Review of a nanobody against Flavobacteriaceae nicotinate-nucleotide adenylyltransferase

The surface that the nanobody covered on this nicotinate-nucleotide adenylyltransferase, from Flavobacteriaceae, combined an acidic loop, two helical stretches and a strand at the end of the chain, with hydrophobic side chains among the charged ones. All structures and binding outcomes here were computed predictions, with no measurements behind them.

Target sequence: MKTYVIGLLFLGFTNLMIAQNDLAVLSTPNPTVYSKTTKSVKNLDYLSTVSKLDISKKVLKLQDIVAHYNIKTHKVYNPKSSTTYTVNFKEGENSLSAIYDKNGNLLKCHEQYQNIKLPYVLSSEVIKANPGYSLNEVYCNIEYTKDHETDIKYRVVLKNGKKTKTVILDL

Starting nanobody: QVQLVESGGGLVQAEGSLRLSCLVSGDVSPGLAMGWYRQAPGKQREFVARINYNGATQYADSVRGRFTISKDNSKKTLYLQMGSLQPEDTAVYYCRLMHLGNYWGQGTQVTVSS

Backbone model:
Amino acid sequence: MKTYVIGLLFLGFTNLMIAQNDLAVLSTPNPTVYSKTTKSVKNLDYLSTVSKLDISKKVLKLQDIVAHYNIKTHKVYNPKSSTTYTVNFKEGENSLSAIYDKNGNLLKCHEQYQNIKLPYVLSSEVIKANPGYSLNEVYCNIEYTKDHETDIKYRVVLKNGKKTKTVILDL
Amino acid sequence: QVQLVESGGGLVQAEGSLRLSCLVSGDVSPGLAMGWYRQAPGKQREFVARINYNGATQYADSVRGRFTISKDNSKKTLYLQMGSLQPEDTAVYYCRLMHLGNYWGQGTQVTVSS
């Protein structure tokens, strides 16, 4: 397995042009190997929010990896610093950017998914509100911030023959 | 028309309990996400708890372990079981229905005396 270090710059209101210098790129771990670890119970508020969204089995495994990630194994880890640690996870078209404190508490997580299946209760409401349209493509964005309401949005692309439109669903 | 009607608020002594209810009426799926929010005098409205369409829950830190959100889809009713109430929990509590629109109830007053 090869390990690559990728600098990831997020453009935001606070000018995240330079993320923490502790950016780490991990080869996506084999999910089966992760299921065999003696994980501590961490970040339960995150997991209780996102794990039941039923996005996909692959996404669920990534979210579990994020919740239990051990930042203390990185070369840049410094227990005497009060800095935060940004870790990026990617599998195919799924990406997660997680920020941890020195104790492994998840402070923030930005998640982006595409080509996902919309849960039936949501798809039935979307179709009812948009007669003549059918679902074309579905994206999901999750913005988790510790101690704040999690922002969960589906972006649903609909089509009706040659016409397209986009519907945003706040969860 | 979709309407949300809260009930179950009132005056309670510290360490007491209350259960809030929010009845949803109108042509809308009972499985949609719902939540509770509260606003104390002179403060901005704050998040309390949310339950998603598949039962996933989230709580504000200030209420975790003391409050329980639940939903009965067959009755189109959202609940908030509030235990170990403290004076800091005094607020107007609002029910919210999410997704294709933002629907709010008119609120129910909860007052916790010391």
């Amino acid at each position: 397995m090869k390990t690559y270090v990728i600098g990831l710059l997020f453009l935001g209101f606070t000018n995240l042009m330079i993320a923490q210098n502790d950016l780490a790129v991990l080869s996506t771990p084999n999910p089966t190997v992760y299921s065999k670890t003696t994980k501590s119970v961490k970040n339960l508020d995150y997991l209780s929010t996102v794990s039941k969204l039923d996005i996909s089995k692959k996404v669920l495994k990534l979210q579990d990896i994020v919740a239990h990630y051990n930042i203390k194994t990185h070369k840049v880890y410094n227990p005497k610093s009060s800095t935060t640690y940004t870790v990026n996870f990617k599998e195919g078209e799924n990406s997660l950017s997680a920020i941890y404190d020195k104790n492994g508490n998840l402070l923030k997580c930005h998640e982006q998914y595409q080509n996902i299946k919309l849960p039936y209760v949501l798809s039935s409401e979307v179709i009812k509100a948009n007669p003549g349209y059918s679902l074309n493509e579905v994206y999901c964005n999750i913005e988790y911030t510790k101690d704040h309401e999690t922002d969960i949005k589906y972006r649903v692309v609909l089509k009706n023959g040659k016409k397209t439109k986009t519907v945003i669903l706040d969860l | 028309q979709v309407q949300l009607v809260e009930s179950g608020g009132g005056l309670v002594q510290a360490e007491g309990s209350l259960r809030l209810s929010c009845l949803v009426s109108g042509d809308v799926s009972p499985g949609l996400a719902m939540g509770w929010y509260r606003q104390a005098p002179g403060k901005q409205r704050e998040f309390v708890a949310r339950i998603n369409y598949n039962g996933a829950t989230q709580y504000a830190d200030s209420v975790r372990g003391r409050f329980t959100i639940s939903k009965d889809n067959s009755k189109k009713t959202l609940y908030l079981q509030m235990g170990s109430l403290q004076p800091e929990d005094t607020a107007v509590y609002y029910c919210r229905l999410m997704h294709l629109g933002n629907y709010w109830g008119q609120g129910t007053q909860v007052t916790v005396s010391s």

Residues were numbered sequentially along each chain, without an antibody scheme. At the start, binder Tyr37, Phe47, Arg50 and Gln58 gathered around target Glu149 in the acidic loop. Binder Tyr53 lay against a hydrophobic patch that included target Val121, Leu122 and Leu171, while CDR3 ran beside the target's last strand.

Mutant 1. The edit was arginine 96 to aspartate, in CDR3, where the arginine had only grazed target Glu149. Following this edit, the complex was predicted to be far less stable than with the starting design, which was retained. The mutant could not be placed reliably on the target. A negative charge near Glu149 may have been repelled, but no contacts were available to confirm this.

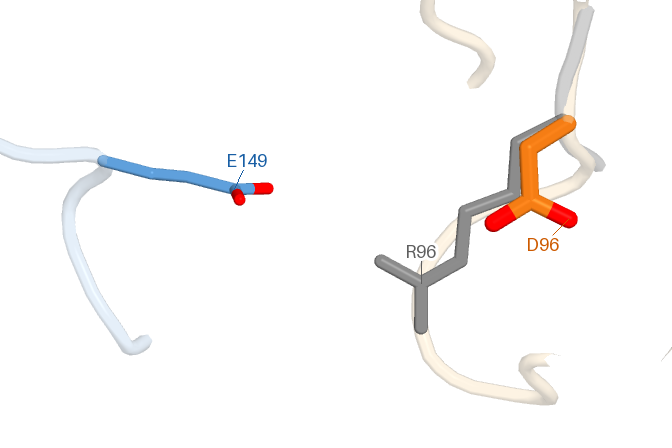
Arginine 96 to aspartate near target Glu149, overlaid on the earlier design's pose, with the old side chain gray, the new one orange and target residues blue. Throughout, dashed lines are the polar contacts of just the one model drawn; the text counts only contacts that most of the models share.

Mutant 2. Arginine 96 to glycine removed the same side chain from the edge of target Glu149. This variant was dropped, as it was predicted to bind far worse than the starting design. Again its position on the target was uncertain. Since a neutral replacement also fared badly, losing the arginine probably mattered in itself, whether for its charge or for its support of CDR3.

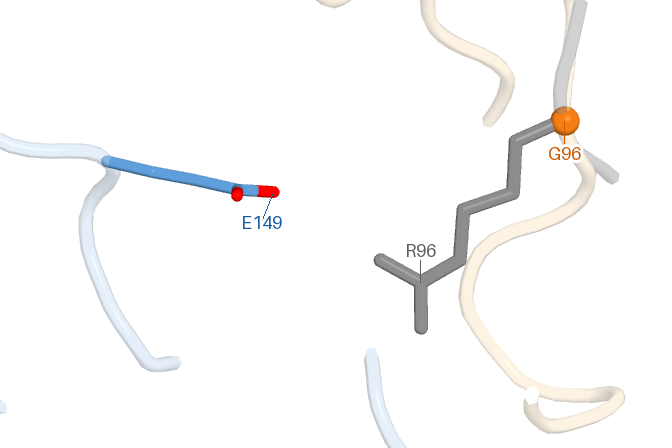
Arginine 96 to glycine near target Glu149, overlaid on the earlier design's pose.

Mutant 3. Arginine 50 to lysine changed a CDR2 residue that had formed a salt bridge with target Glu149 and hydrogen bonds to the backbone of target Thr150 and Leu171. This binder was a far stronger predicted hit and became the best design so far. Lys50 kept those bonds and also packed against Glu149 and Leu171, while binder Ala33 gained contact with Leu171. The slimmer lysine probably delivered the same charge with a closer fit.

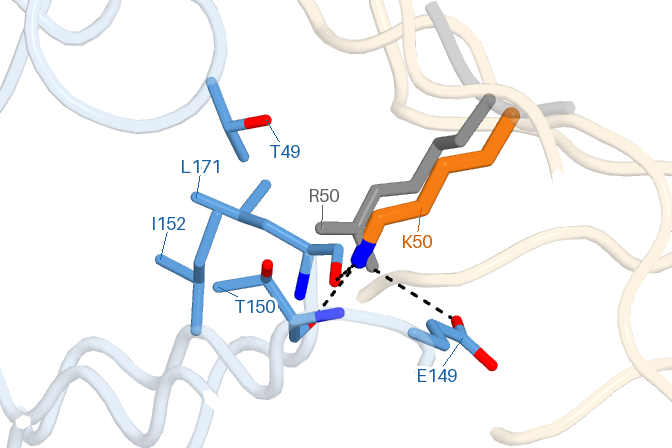
Arginine 50 to lysine, with target Thr49, Glu149, Thr150, Ile152 and Leu171.

Mutant 4. Two CDR3 edits came together, methionine 98 to arginine and leucine 100 to phenylalanine. The methionine had rested on target Asp170, and the leucine on target Val126, Val167 and Leu169. Predicted binding improved on the best design so far, and both edits were carried forward. Arg98 formed salt bridges with target Glu149 and Asp170 and a hydrogen bond to the Leu171 backbone. Phe100 kept the leucine's contacts and added target Glu125 and Ala129. Elsewhere, binder Arg64 paired with target Asp45, while binder Asp27 and Ser29 lost contacts. Better charge pairing and wider hydrophobic cover may both have helped, though this mutant could not separate them.

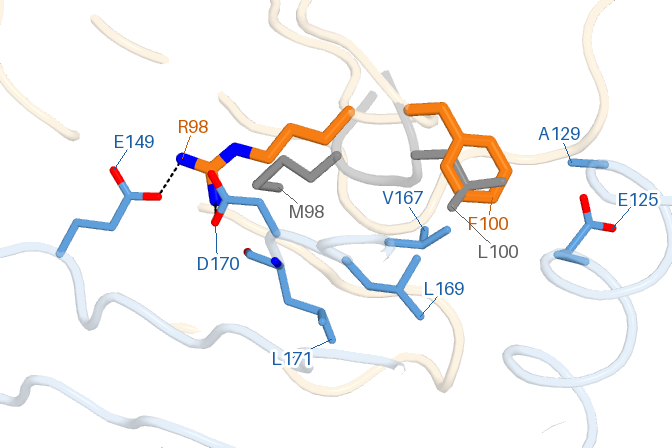
Methionine 98 to arginine and leucine 100 to phenylalanine, with target Glu125, Ala129, Glu149, Leu169 and Asp170.

Mutant 5. Serine 29 to aspartate altered a CDR1 residue that had hydrogen-bonded to target Glu125. Computed binding showed essentially no change from the best design so far, and the serine stayed. Asp29 only brushed target Glu125 and Lys128, suggesting that the hydrogen bond had contributed little.

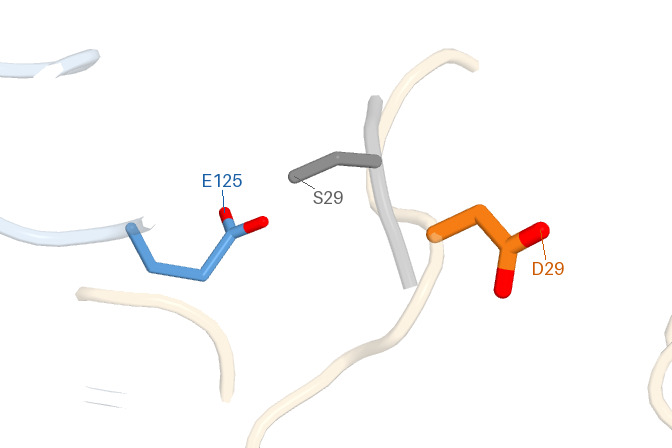
Serine 29 to aspartate, with target Glu125.

Mutant 6. The edit was glutamine 58 to isoleucine, in CDR2. The glutamine had lain against target Thr49, Glu149 and Thr150, hydrogen-bonding to the Thr150 side chain and the backbone of His148 and Thr150. After the edit, the modelled complex was far less stable, so glutamine was retained. Ile58 touched only target Thr49, and binder Lys50 lost its packing against Glu149. The likely cause was that a hydrocarbon side chain could not replace the amide's bonds to the loop.

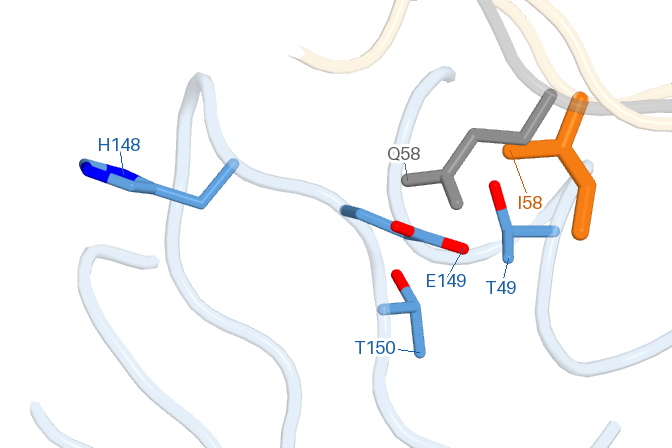
Glutamine 58 to isoleucine, with target Thr49, His148, Glu149 and Thr150.

Mutant 7. Lysine 50 to asparagine replaced the residue that had paired with target Glu149 and bonded to the backbone of target Thr150 and Leu171. The variant was expected to bind far worse than the best design so far and was discarded. Asn50 made only faint contact with Glu149. It apparently lacked the reach and positive charge that both lysine and arginine had supplied.

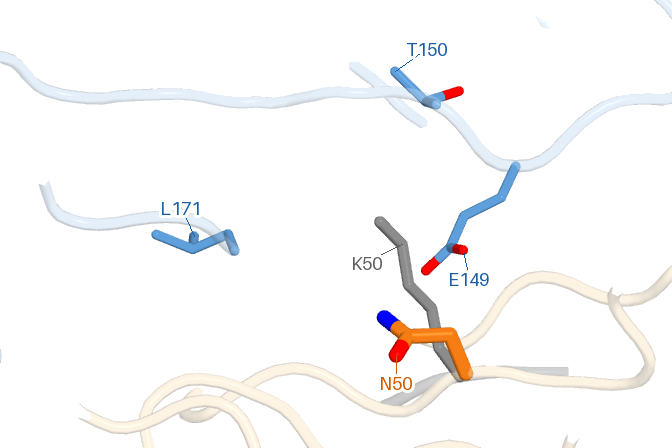
Lysine 50 to asparagine, with target Glu149, Thr150 and Leu171.

Mutant 8. Histidine 99 to arginine changed a CDR3 residue that had hydrogen-bonded to target Glu125. This binder was a weaker predicted hit than the best design so far and was set aside. Arg99 formed a salt bridge with Glu125, so the contacts did not explain the decline. Holding a long, flexible side chain in place may have cost more than the ion pair returned.

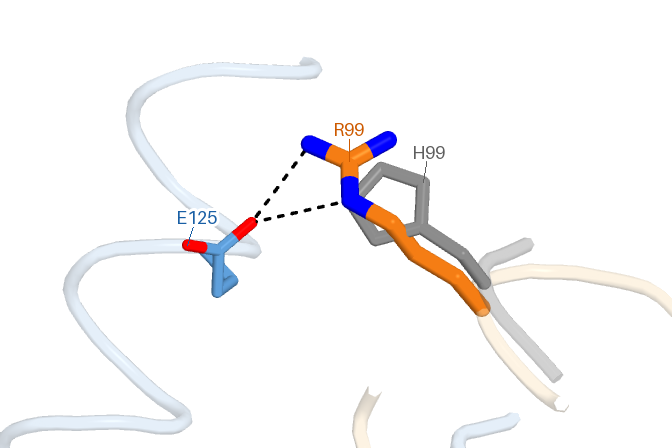
Histidine 99 to arginine, with target Glu125.

Mutant 9. Leucine 32 to serine shortened a CDR1 side chain that had leaned on target Leu169. The binding prediction improved, and this became the best design so far. Ser32 had no lasting target contact, but the backbones of binder Gly31 and Thr57 gained hydrogen bonds to target Glu125 and Ser48, respectively, and binder Phe47 met target His148. Binder Gln58 lost its packing on target Thr150, and binder Arg98 its bond to the Leu171 backbone. The benefit was probably indirect, with the smaller residue letting the nanobody settle differently.

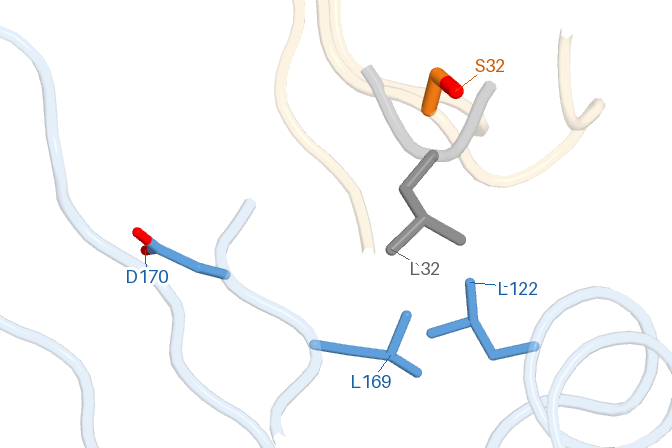
Leucine 32 to serine, with target Leu122, Leu169 and Asp170.

Mutant 10. Threonine 57 to leucine altered a CDR2 position whose backbone had bonded to target Ser48. Predicted binding was about level with the best design so far, and the edit was not adopted. Leu57 bonded through its backbone to target Ser48 and Thr49, and binder Tyr53 gained contact with target Leu53. Because position 57 worked through its main chain, the side chain may have mattered little.

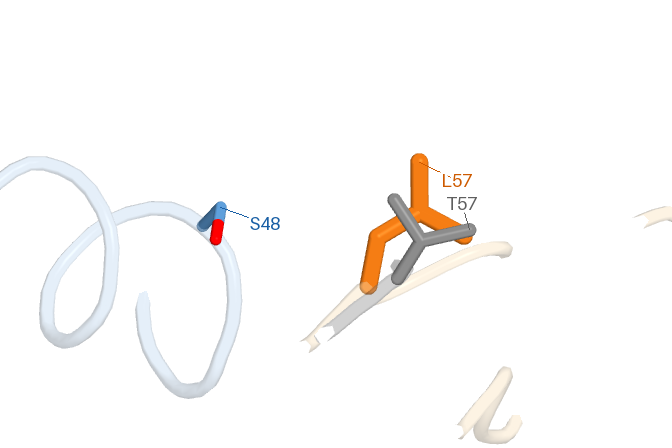
Threonine 57 to leucine, with target Ser48.

Mutant 11. Arginine 98 to methionine restored the starting residue. By then the arginine had salt bridges to target Glu149, Asp151 and Asp170 and also lay against target Leu171. Following the reversal, the complex was computed to be far less stable, and arginine stayed. Met98 scarcely reached Asp170, and binder Phe47, Thr57 and Gln58 lost contacts as well. This isolated the value of Arg98, which likely came from linking the acidic loop to the last strand.

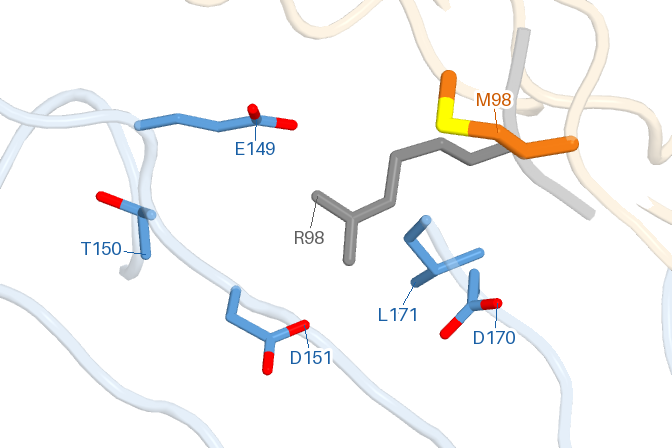
Arginine 98 to methionine, with target Glu149, Asp151, Asp170 and Leu171.

Mutant 12. Phenylalanine 100 to leucine was another reversal, removing a ring that had covered target Val126, Ala129 and Leu169. The variant was predicted to bind far worse and was dropped. Leu100 reached only Leu169, and binder Arg98 lost its salt bridge with target Asp151. The ring therefore seemed to matter in its own right, filling the hydrophobic surface and perhaps steadying CDR3.

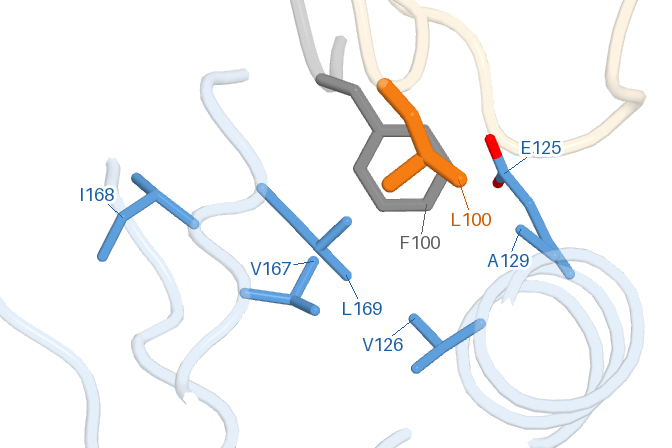
Phenylalanine 100 to leucine, with target Val126, Ala129, Val167 and Leu169.

Mutant 13. Arginine 98 to asparagine put a neutral amide in place of the partner of target Glu149, Asp151 and Asp170. This binder was a far weaker predicted hit than the best design so far and was not kept. Asn98 rested on Asp170 alone, without salt bridges. Polarity without length or charge appeared insufficient for this acidic cluster.

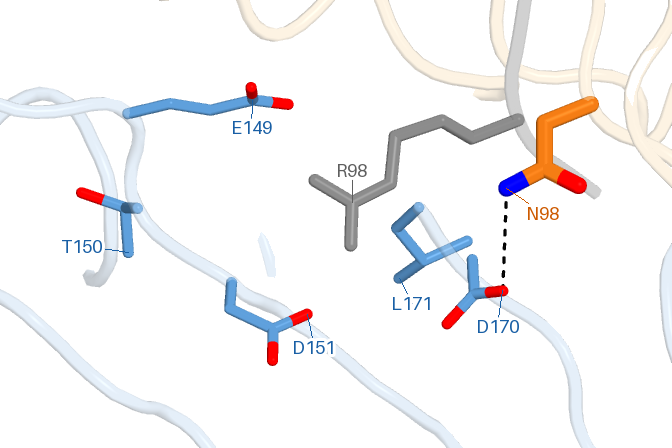
Arginine 98 to asparagine, with target Glu149, Asp151, Asp170 and Leu171.

Mutant 14. Asparagine 54 to glycine was combined with arginine 98 to tyrosine. The asparagine, in CDR2, had bonded to the backbone of target Lys52, and the arginine had engaged the acidic cluster. Predicted binding weakened sharply, and neither edit went forward. Gly54 only skimmed target Lys52 and Leu53. Tyr98 hydrogen-bonded to target Glu149 and lay against it and Asp170, but could form no salt bridges. The lost charge fitted the other results at position 98, although the glycine may have contributed.

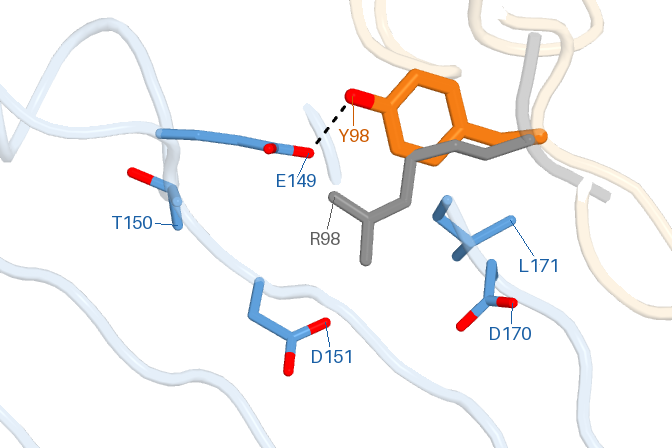
Arginine 98 to tyrosine, with target Glu149, Asp151, Asp170 and Leu171.

Mutant 15. Tyrosine 53 to asparagine came with alanine 56 to tyrosine, both in CDR2. The original tyrosine had covered target Val121, Leu122 and Leu171, while the alanine had lightly touched target Ser48, Thr49 and Lys52. Computed binding regressed from the best design so far, which stood. Asn53 barely reached the hydrophobic patch, whereas Tyr56 packed against the alanine's neighbours and bonded to the Thr49 backbone. The new contacts probably did not repay uncovering the patch, though neither edit was tested alone.

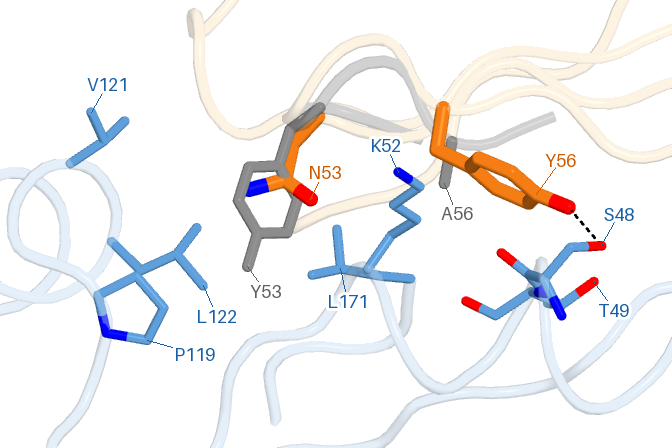
Tyrosine 53 to asparagine and alanine 56 to tyrosine, with target Ser48, Thr49, Lys52, Val121, Leu122 and Leu171.

Mutant 16. Alanine 56 to glycine removed a methyl group at the fringe of target Ser48, Thr49 and Lys52. With this edit, the complex was predicted to be about equally stable, and alanine was retained. Gly56 grazed Ser48 and Lys52, and binder Tyr53 gained contact with target Leu53. The methyl group seemed to add little.

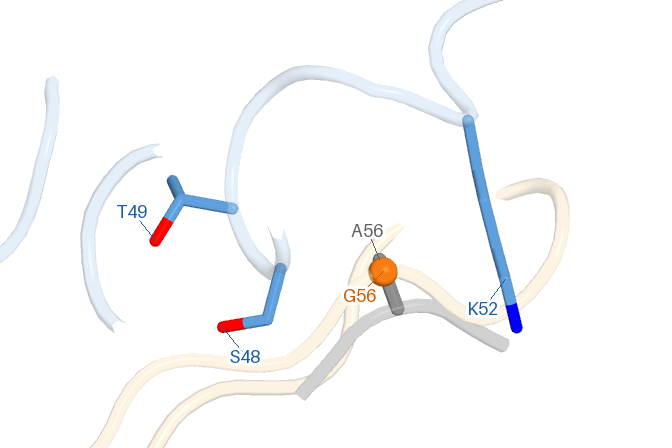
Alanine 56 to glycine, with target Ser48, Thr49 and Lys52.

The best design overall was mutant 9, predicted to bind far better than the start and with a confidently modelled interface. It carried leucine 32 to serine, arginine 50 to lysine, methionine 98 to arginine and leucine 100 to phenylalanine.

Final nanobody: QVQLVESGGGLVQAEGSLRLSCLVSGDVSPGSAMGWYRQAPGKQREFVAKINYNGATQYADSVRGRFTISKDNSKKTLYLQMGSLQPEDTAVYYCRLRHFGNYWGQGTQVTVSS

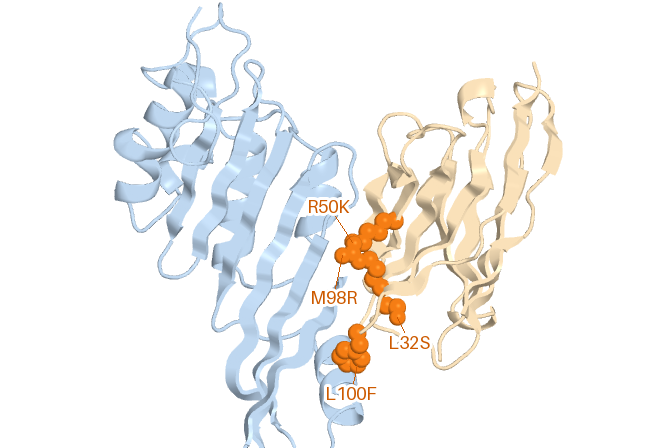
The whole final complex, with the target pale blue, the binder pale orange and the side chains that differ from the start as orange spheres.

The predictions favored long, positive side chains facing the target's acidic cluster: binder Lys50 and Arg96 at Glu149, and binder Arg98 across Glu149, Asp151 and Asp170. They also favored binder Gln58 for hydrogen bonding to that loop, and the ring of binder Phe100 over target Val126, Ala129 and Leu169. Binder Tyr53 on the hydrophobic patch looked worth keeping, on less direct evidence. Serine was preferred to leucine at binder position 32, while the single edits at 29, 56 and 57 made little difference. The changes to avoid, by these predictions, were removing the charge at binder positions 50, 96 or 98, making 58 hydrophobic, shrinking 100, or placing arginine at 99 merely because an acid lay nearby.